Scientist: The target is a SnoaL-like domain-containing protein: MTTPQEIFERYVWAGAMTRNAAALAEMFTVDGVFEAPLAPAGGAFPRRLEGREEIRREMAAYYERSAPDTGRTVNVDKSRYVLHTTADPGVFVAEIDTVLDGPAGVTTVSLVQVFRLRDGKIALLRDYFAPEDGG

The starting minibinder is: EFDEFREFISLVKRIRRRARRRGRDRGLTRDDREELRRAFKKMMREEGIEDVPDDVFALALLFLQ

The predicted pose of the binder on its target:
């Protein structure tokens, strides 16, 4: 049985670390949904992707058009995350605080991700990040 | 199935245990970070990713435990 920790590590690996849209999409069920409820309409990040193939295609396009942020550095010692299990064994929550050091000073970017699993894959991911920076 | 990734996570855990034995007032030493960076770059090359930015390594340190 795949644990929340294993799912989260694979997700971070496929997404933020390697930007591998195919590997990311394979983590979802065939009918899985990837949502960003706080993303602005018409913004760079898609608000809702339905199905593994749409996730693969749209995340590949997103990774091609966006560059990683190079103006700020992650302060690993001050950053943290916690995985919370819930009463529903198929649902876990990632609470993430990323501390960034940059020329304008220190900022903390906080977000929450809600994962609903089915058969060891993600059936629904709701990534509640705030669109602080304009594209 | 992702043997290099799991080996890297194992290395992170070993180095963090070593750092805790030295005391809690410091994070990873420069030598610890260099050891991890070399292993991380090797892993990324074997995954086909050659030019790994420093911020990706920071993400690895943050999220892989």
């Amino acid at each position: 049985m795949t644990t929340p920790q294993e799912i989260f590590e694979r997700y971070v690996w496929a997404g933020a670390m390697t930007r591998n849209a195919a590997a990311l999409a394979e983590m979802f069920t065939v009918d899985g949904v990837f949502e960003a409820p706080l993303a602005p309409a018409g913004g760079a990040f898609p608000r809702r992707l339905e199905g593994r193939e749409e996730i693969r295609r749209e995340m590949a396009a997103y990774y091609e058009r966006s560059a990683p942020d190079t103006g700020r550095t992650v302060n690993v010692d001050k950053s943290r995350y916690v995985l919370h299990t819930t009463a529903d064994p198929g649902v876990f929550v990632a609470e993430i605080d990323t501390v960034l050091d940059g020329p304008a000073g220190v900022t903390t970017v906080s977000l929450v991700q809600v994962f609903r699993l089915r058969d060891g894959k993600i059936a629904l991911l709701r990534d509640y990040f705030a669109p602080e920076d304009g594209g | 199935e992702f043997d290099e990734f799991r080996e890297f996570i194992s290395l992170v855990k070993r180095i963090r245990r070593r750092a805790r034995r030295r005391g809690r007032d410091r994070g990873l030493t420069r030598d610890d970070r260099e050891e991890l960076r070399r292993a991380f770059k090797k892993m990324m090359r074997e995954e086909g990713i050659e030019d790994v930015p420093d911020d990706v390594f920071a993400l690895a340190l943050l999220f892989l435990q």

All structures and outcomes here are computed, not measured.

What is M43F+L59D likely to do to binding? Binder Met43 rests on target Trp13, and binder Leu59 on target Ala16.

Colleague: Likely diminish it, so the start remains the working design. The mutant has no reliable predicted pose, and neither change can be singled out.

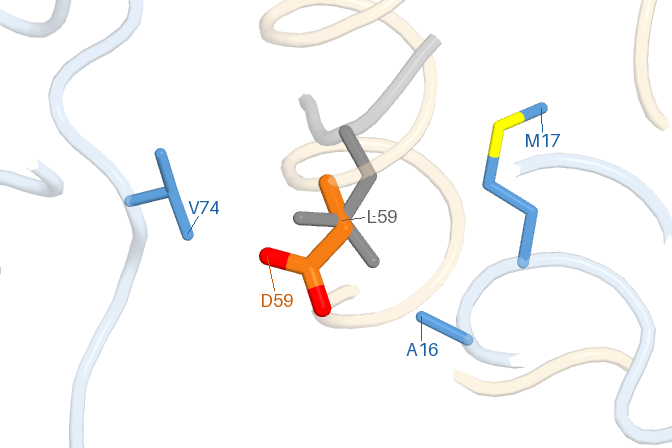
L59D is shown near target Ala16, Met17 and Val74, with the old side chain gray, the new one orange and target residues blue. Throughout, dashed lines are the polar contacts of just the one model drawn; the discussion ignores those that don't recur across predictions.

Scientist: Is binding preserved with E1G+D55Q? Binder Glu1 has no steady contact, and Asp55 only grazes target Pro68 and Asp69.

Colleague: Preserved and improved, by prediction, so this becomes the working design. Gln55 packs against target Asp69 and Val74, and Gly1 brushes target Trp13. The binder's first helix gains contacts, while its Leu59 and Leu64 lose some. Removing a negative charge beside target Asp69 may help, though the changes aren't separated.

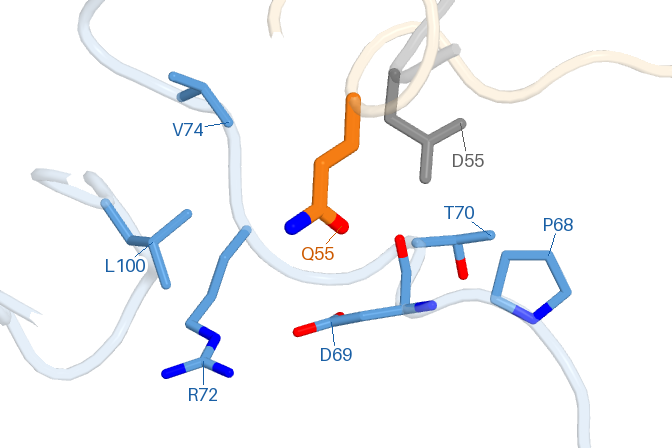
D55Q is shown near target Asp69, Arg72 and Val74.

Scientist: Is F5T+F40Y a stronger or weaker binder? Binder Phe5 touches target Glu9, Trp13 and Met17, and binder Phe40 shares that methionine.

Colleague: Predicted weaker, with no dependable pose. Threonine may leave a gap, or the tyrosine hydroxyl may suit this nonpolar spot poorly.

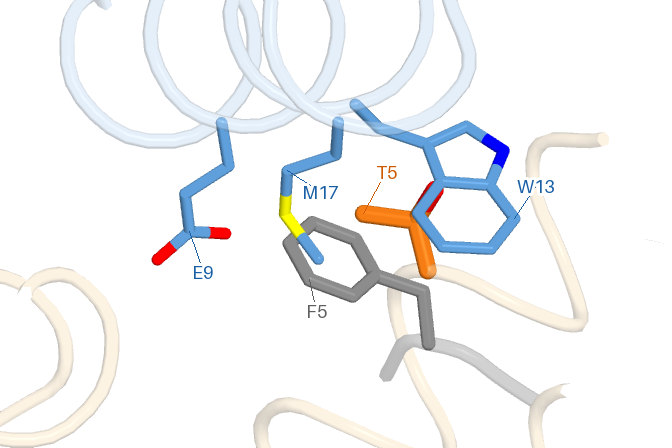
F5T is overlaid on the earlier design's pose, near target Glu9, Trp13 and Met17.

Scientist: What affinity change is expected for G27K+F63Y? Binder Gly27 skims target Asp77. Binder Phe63 sits among target Phe8, Val12, Tyr81 and Ile96, with a backbone hydrogen bond to Tyr81.

Colleague: None to speak of, so neither is kept. Lys27 reaches target Asp77, and Tyr63 retains all the old contacts, suggesting room for a hydroxyl.

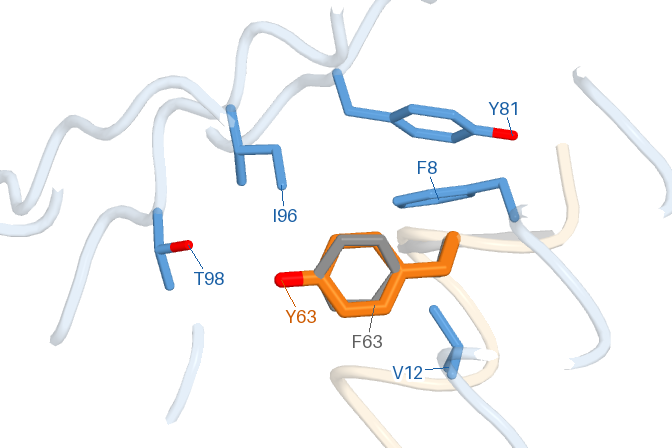
F63Y is shown among target Phe8, Val12, Tyr81 and Ile96.

Scientist: Does A58Q reduce binding? Binder Ala58 lies against target Val74.

Colleague: No, predicted binding increases, and the change is kept. Gln58 spans target Val74 and Val76, while binder Gln55 gains a hydrogen bond to target Arg72's backbone. The longer side chain probably covers more of this surface.

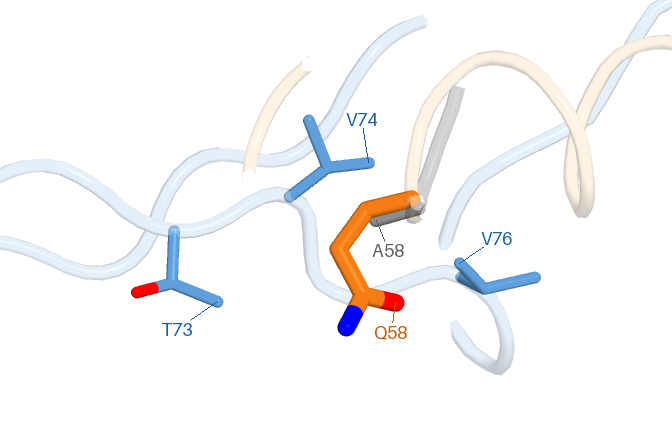
A58Q is shown near target Thr73, Val74 and Val76.

Scientist: How would Q58R+L62Y change engagement? Binder Gln58 covers those two valines, and Leu62 meets target Ser79 and Arg80.

Colleague: It weakens modelled engagement. Arg58 touches target Thr73 and Val76 and hydrogen-bonds to Val74's backbone. Tyr62 adds target Val76 and a hydrogen bond to Thr98. Those gains don't explain the decline, though binder Phe40 does lose target Met17.

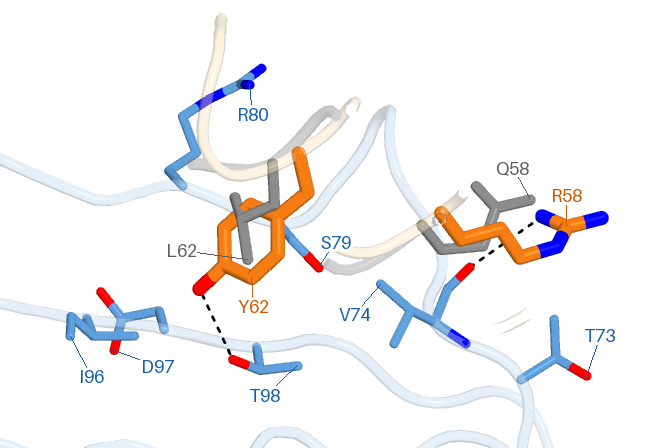
Q58R+L62Y is shown near target Thr73, Val74, Ser79, Arg80 and Thr98.

Scientist: What is F2Y+V56Y likely to do? Binder Phe2 contacts target Arg10 and Trp13, and binder Val56 contacts target Met17.

Colleague: Likely diminish binding greatly. Tyr2 keeps only target Arg10, and Tyr56 trades Met17 for target Arg19 and Pro68. Binder Gln55 also loses its bond to target Arg72. Thinner coverage of the tryptophan and methionine may be the cost.

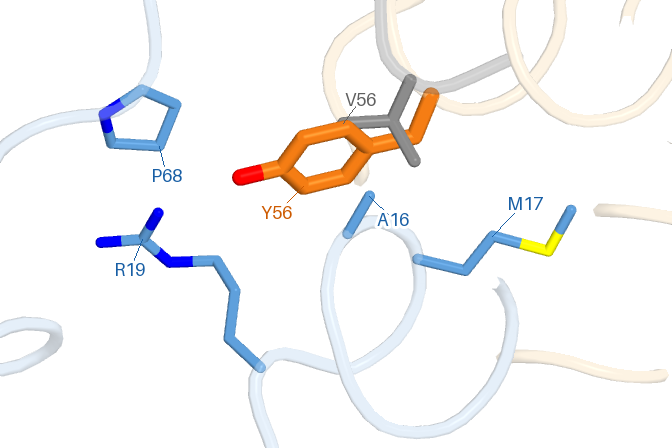
V56Y is shown near target Met17, Arg19 and Pro68.

Scientist: Is binding preserved with F5H+E47D? Binder Phe5 spans target Glu9, Trp13 and Met17, and binder Glu47 leans on that tryptophan.

Colleague: No, it's predicted to fall sharply. His5 holds only target Trp13, and Asp47 has no steady contact. Binder Phe8 and Leu64 reach the tryptophan, but binder Ile9, Phe40 and Ile49 lose contacts. Both replacements may be too small and polar to fill in.

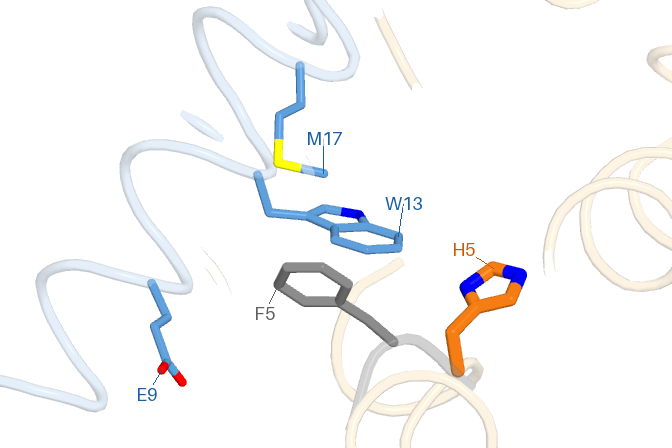
F5H is shown near target Glu9, Trp13 and Met17.

Scientist: Is A60D+L64I stronger or weaker than the working design? Binder Ala60 sits against target Met17, and binder Leu64 grazes target Glu9 and Tyr81.

Colleague: Much weaker in the prediction, with no reliable pose. Burying a carboxylate against methionine is a plausible cause, although the isoleucine could contribute.

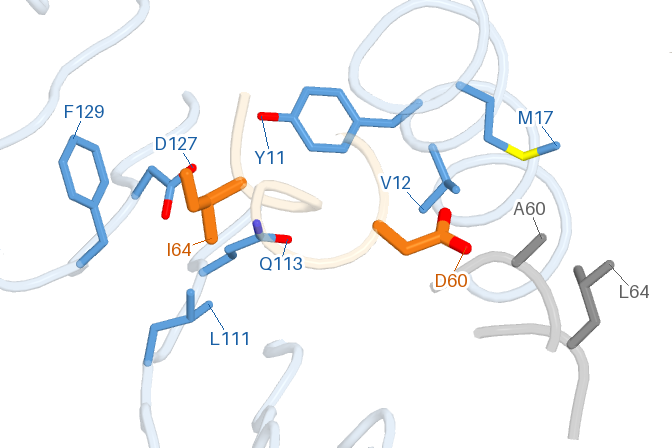
A60D+L64I is overlaid on the earlier design's pose, near target Tyr11, Val12 and Met17.

Scientist: What affinity change is expected for Q55R? Binder Gln55 hydrogen-bonds to target Arg72's backbone.

Colleague: A decrease. Arg55 lies against target Asp69 and Val74 but lacks that bond. The neutral amide seems to fit this loop better, even with an acid nearby.

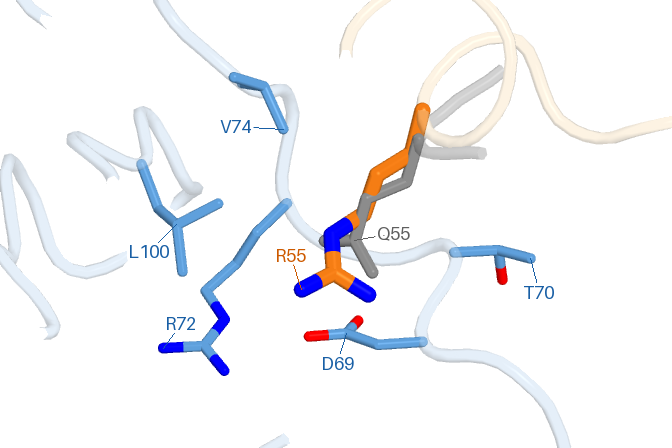
Q55R is shown near target Asp69, Arg72 and Val74.

Scientist: Does F5V+Q65I reduce binding? Binder Phe5 covers target Glu9, Trp13 and Met17, while binder Gln65 brushes target Val76, Ser79 and Tyr81.

Colleague: Yes, predicted binding drops steeply, and the pose is uncertain. Every mutant replacing Phe5 so far has suffered, suggesting its ring matters, but each carries a second change.

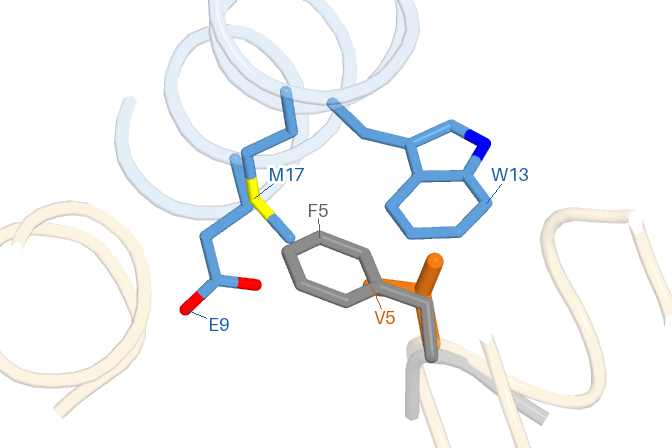
F5V is shown near target Glu9, Trp13 and Met17.

Scientist: How would E47F change engagement? Binder Glu47 rests on target Trp13.

Colleague: It's predicted to weaken it. Phe47 still meets the tryptophan, and binder Leu64 and Gln65 gain contacts. However, binder Phe5 loses target Met17, and binder Ile9 loses target Glu9. The added ring may displace the first helix.

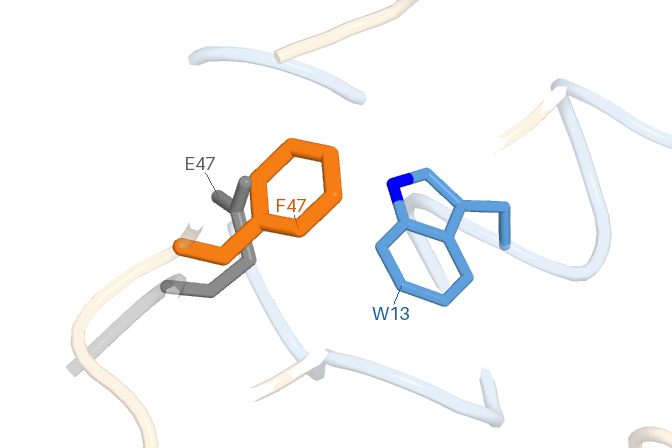
E47F is shown beside target Trp13.

Scientist: What is V56A likely to do? Binder Val56 presses on target Met17.

Colleague: Likely diminish binding. Ala56 hardly reaches the methionine. Binder Met44 picks up target Thr18, which apparently doesn't make up for the lost hydrophobic packing.

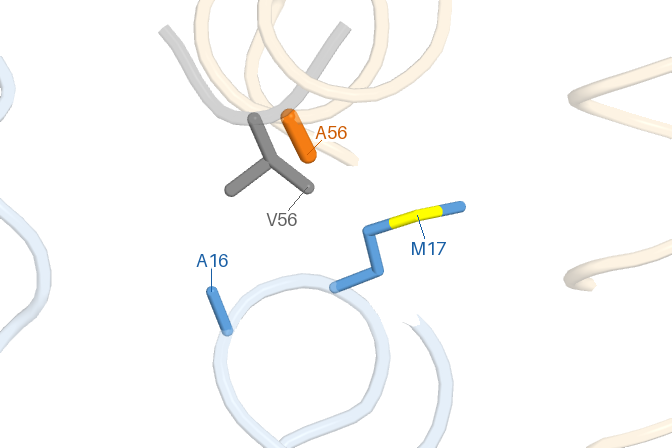
V56A is shown near target Ala16 and Met17.

Scientist: Is binding preserved with L59E? Binder Leu59 now touches target Val74.

Colleague: Yes, essentially preserved in the prediction, though the change isn't kept. Glu59 only skims target Ala16 and Val74. This position seems tolerant, so negative charge alone is unlikely to explain M43F+L59D.

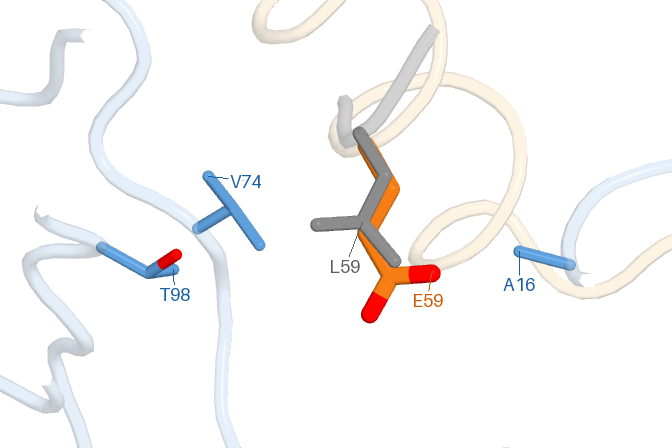
L59E is shown near target Ala16, Val74 and Thr98.

Scientist: Is K13R stronger or weaker? Binder Lys13 has no steady target contact.

Colleague: Predicted stronger, and it joins the working design. Arg13 forms a salt bridge with target Glu9, and binder Gln55 packs against target Val74. Arginine's longer reach probably helps, even though binder Arg6 now sits near the like-charged target Arg10.

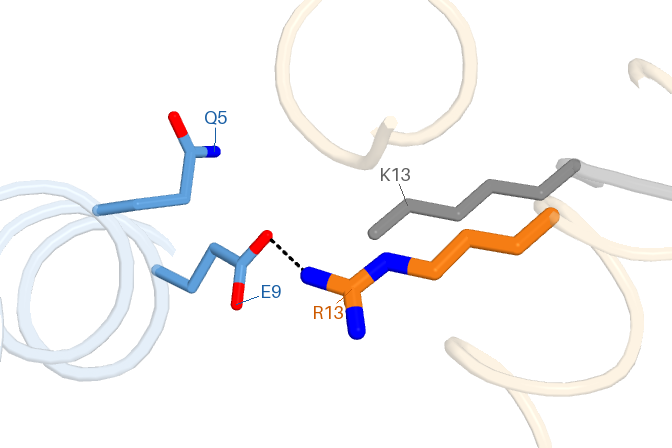
K13R is shown near target Gln5 and Glu9.

Scientist: What affinity change is expected for F2Q? Binder Phe2 lies against target Arg10.

Colleague: A large decrease. Gln2 scarcely touches that arginine. Despite some gains elsewhere, binder Phe5 loses target Met17, and binder Pro53 loses target Pro68. The flat ring may anchor the first helix in a way glutamine cannot.

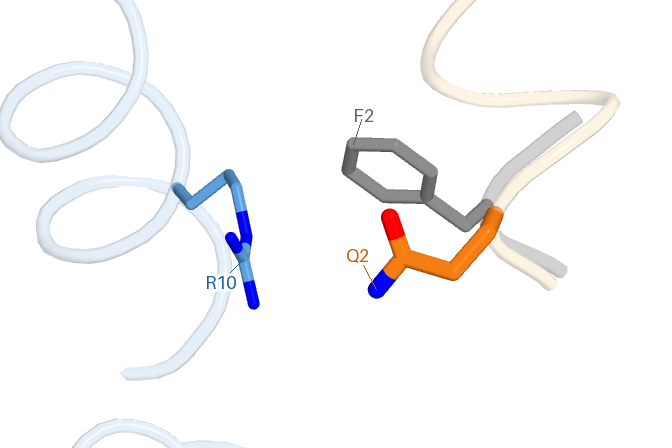
F2Q is shown beside target Arg10.

Scientist: Does L62V+F63L reduce binding? Binder Leu62 meets target Ser79 and Arg80, and binder Phe63 nestles among target Phe8, Val12, Tyr81 and Ile96.

Colleague: No, predicted binding increases, and both are kept. Val62 adds target Val76, while Leu63 retains the old partners and the backbone bond to target Tyr81. Binder Gln58 gains a hydrogen bond to target Val74's backbone, binder Leu59 shifts to target Met17, and the two like-charged arginines separate. Smaller side chains may let the third helix settle better, though neither change can be credited alone.

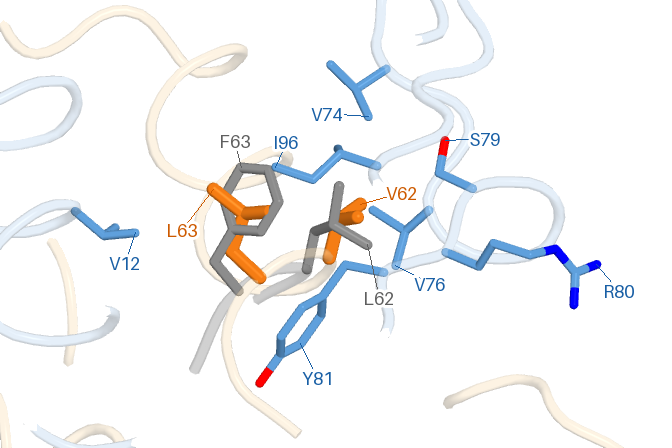
L62V+F63L is shown near target Val12, Val76, Ser79, Arg80, Tyr81 and Ile96.

Scientist: Which design comes out best overall?

Colleague: The one carrying E1G+K13R+D55Q+A58Q+L62V+F63L. It is predicted to bind far better than the start, with a confidently modelled interface.

Its sequence is: GFDEFREFISLVRRIRRRARRRGRDRGLTRDDREELRRAFKKMMREEGIEDVPDQVFQLALVLLQ

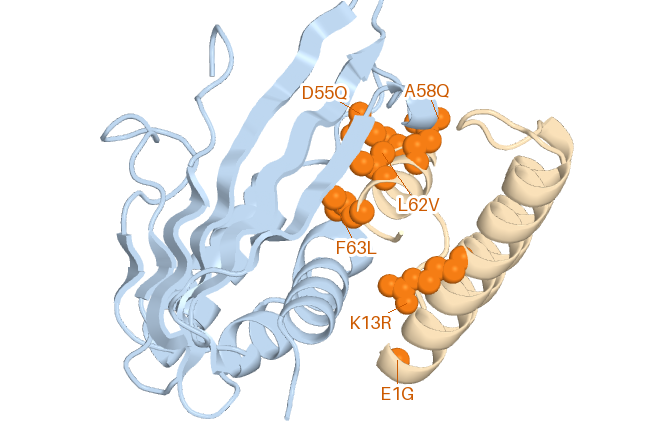
The final complex shows the target in pale blue and the binder in pale orange, with side chains that differ from the start as orange spheres.

Scientist: What does this target want from a binder?

Colleague: The predictions favor hydrophobic cover around target Trp13 and Met17, with phenylalanine at binder positions 2, 5 and 40, valine at 56 and alanine at 60. Binder position 63 suits a leucine or an aromatic ring among target Phe8, Val12, Tyr81 and Ile96, with leucine beside binder Val62 faring best.

They also favor well-placed polar groups: arginine at binder 13 to pair with target Glu9, and glutamines at binder 55 and 58 to bond with the backbone of the target loop from Asp69 to Val74.

They disfavor glutamine at binder 2, alanine at 56, arginine at 55 and phenylalanine at 47. Less certainly, because the changes came in pairs, they argue against replacing Phe5, putting tyrosine at 56 or an acid at 60, and enlarging 58 and 62 together.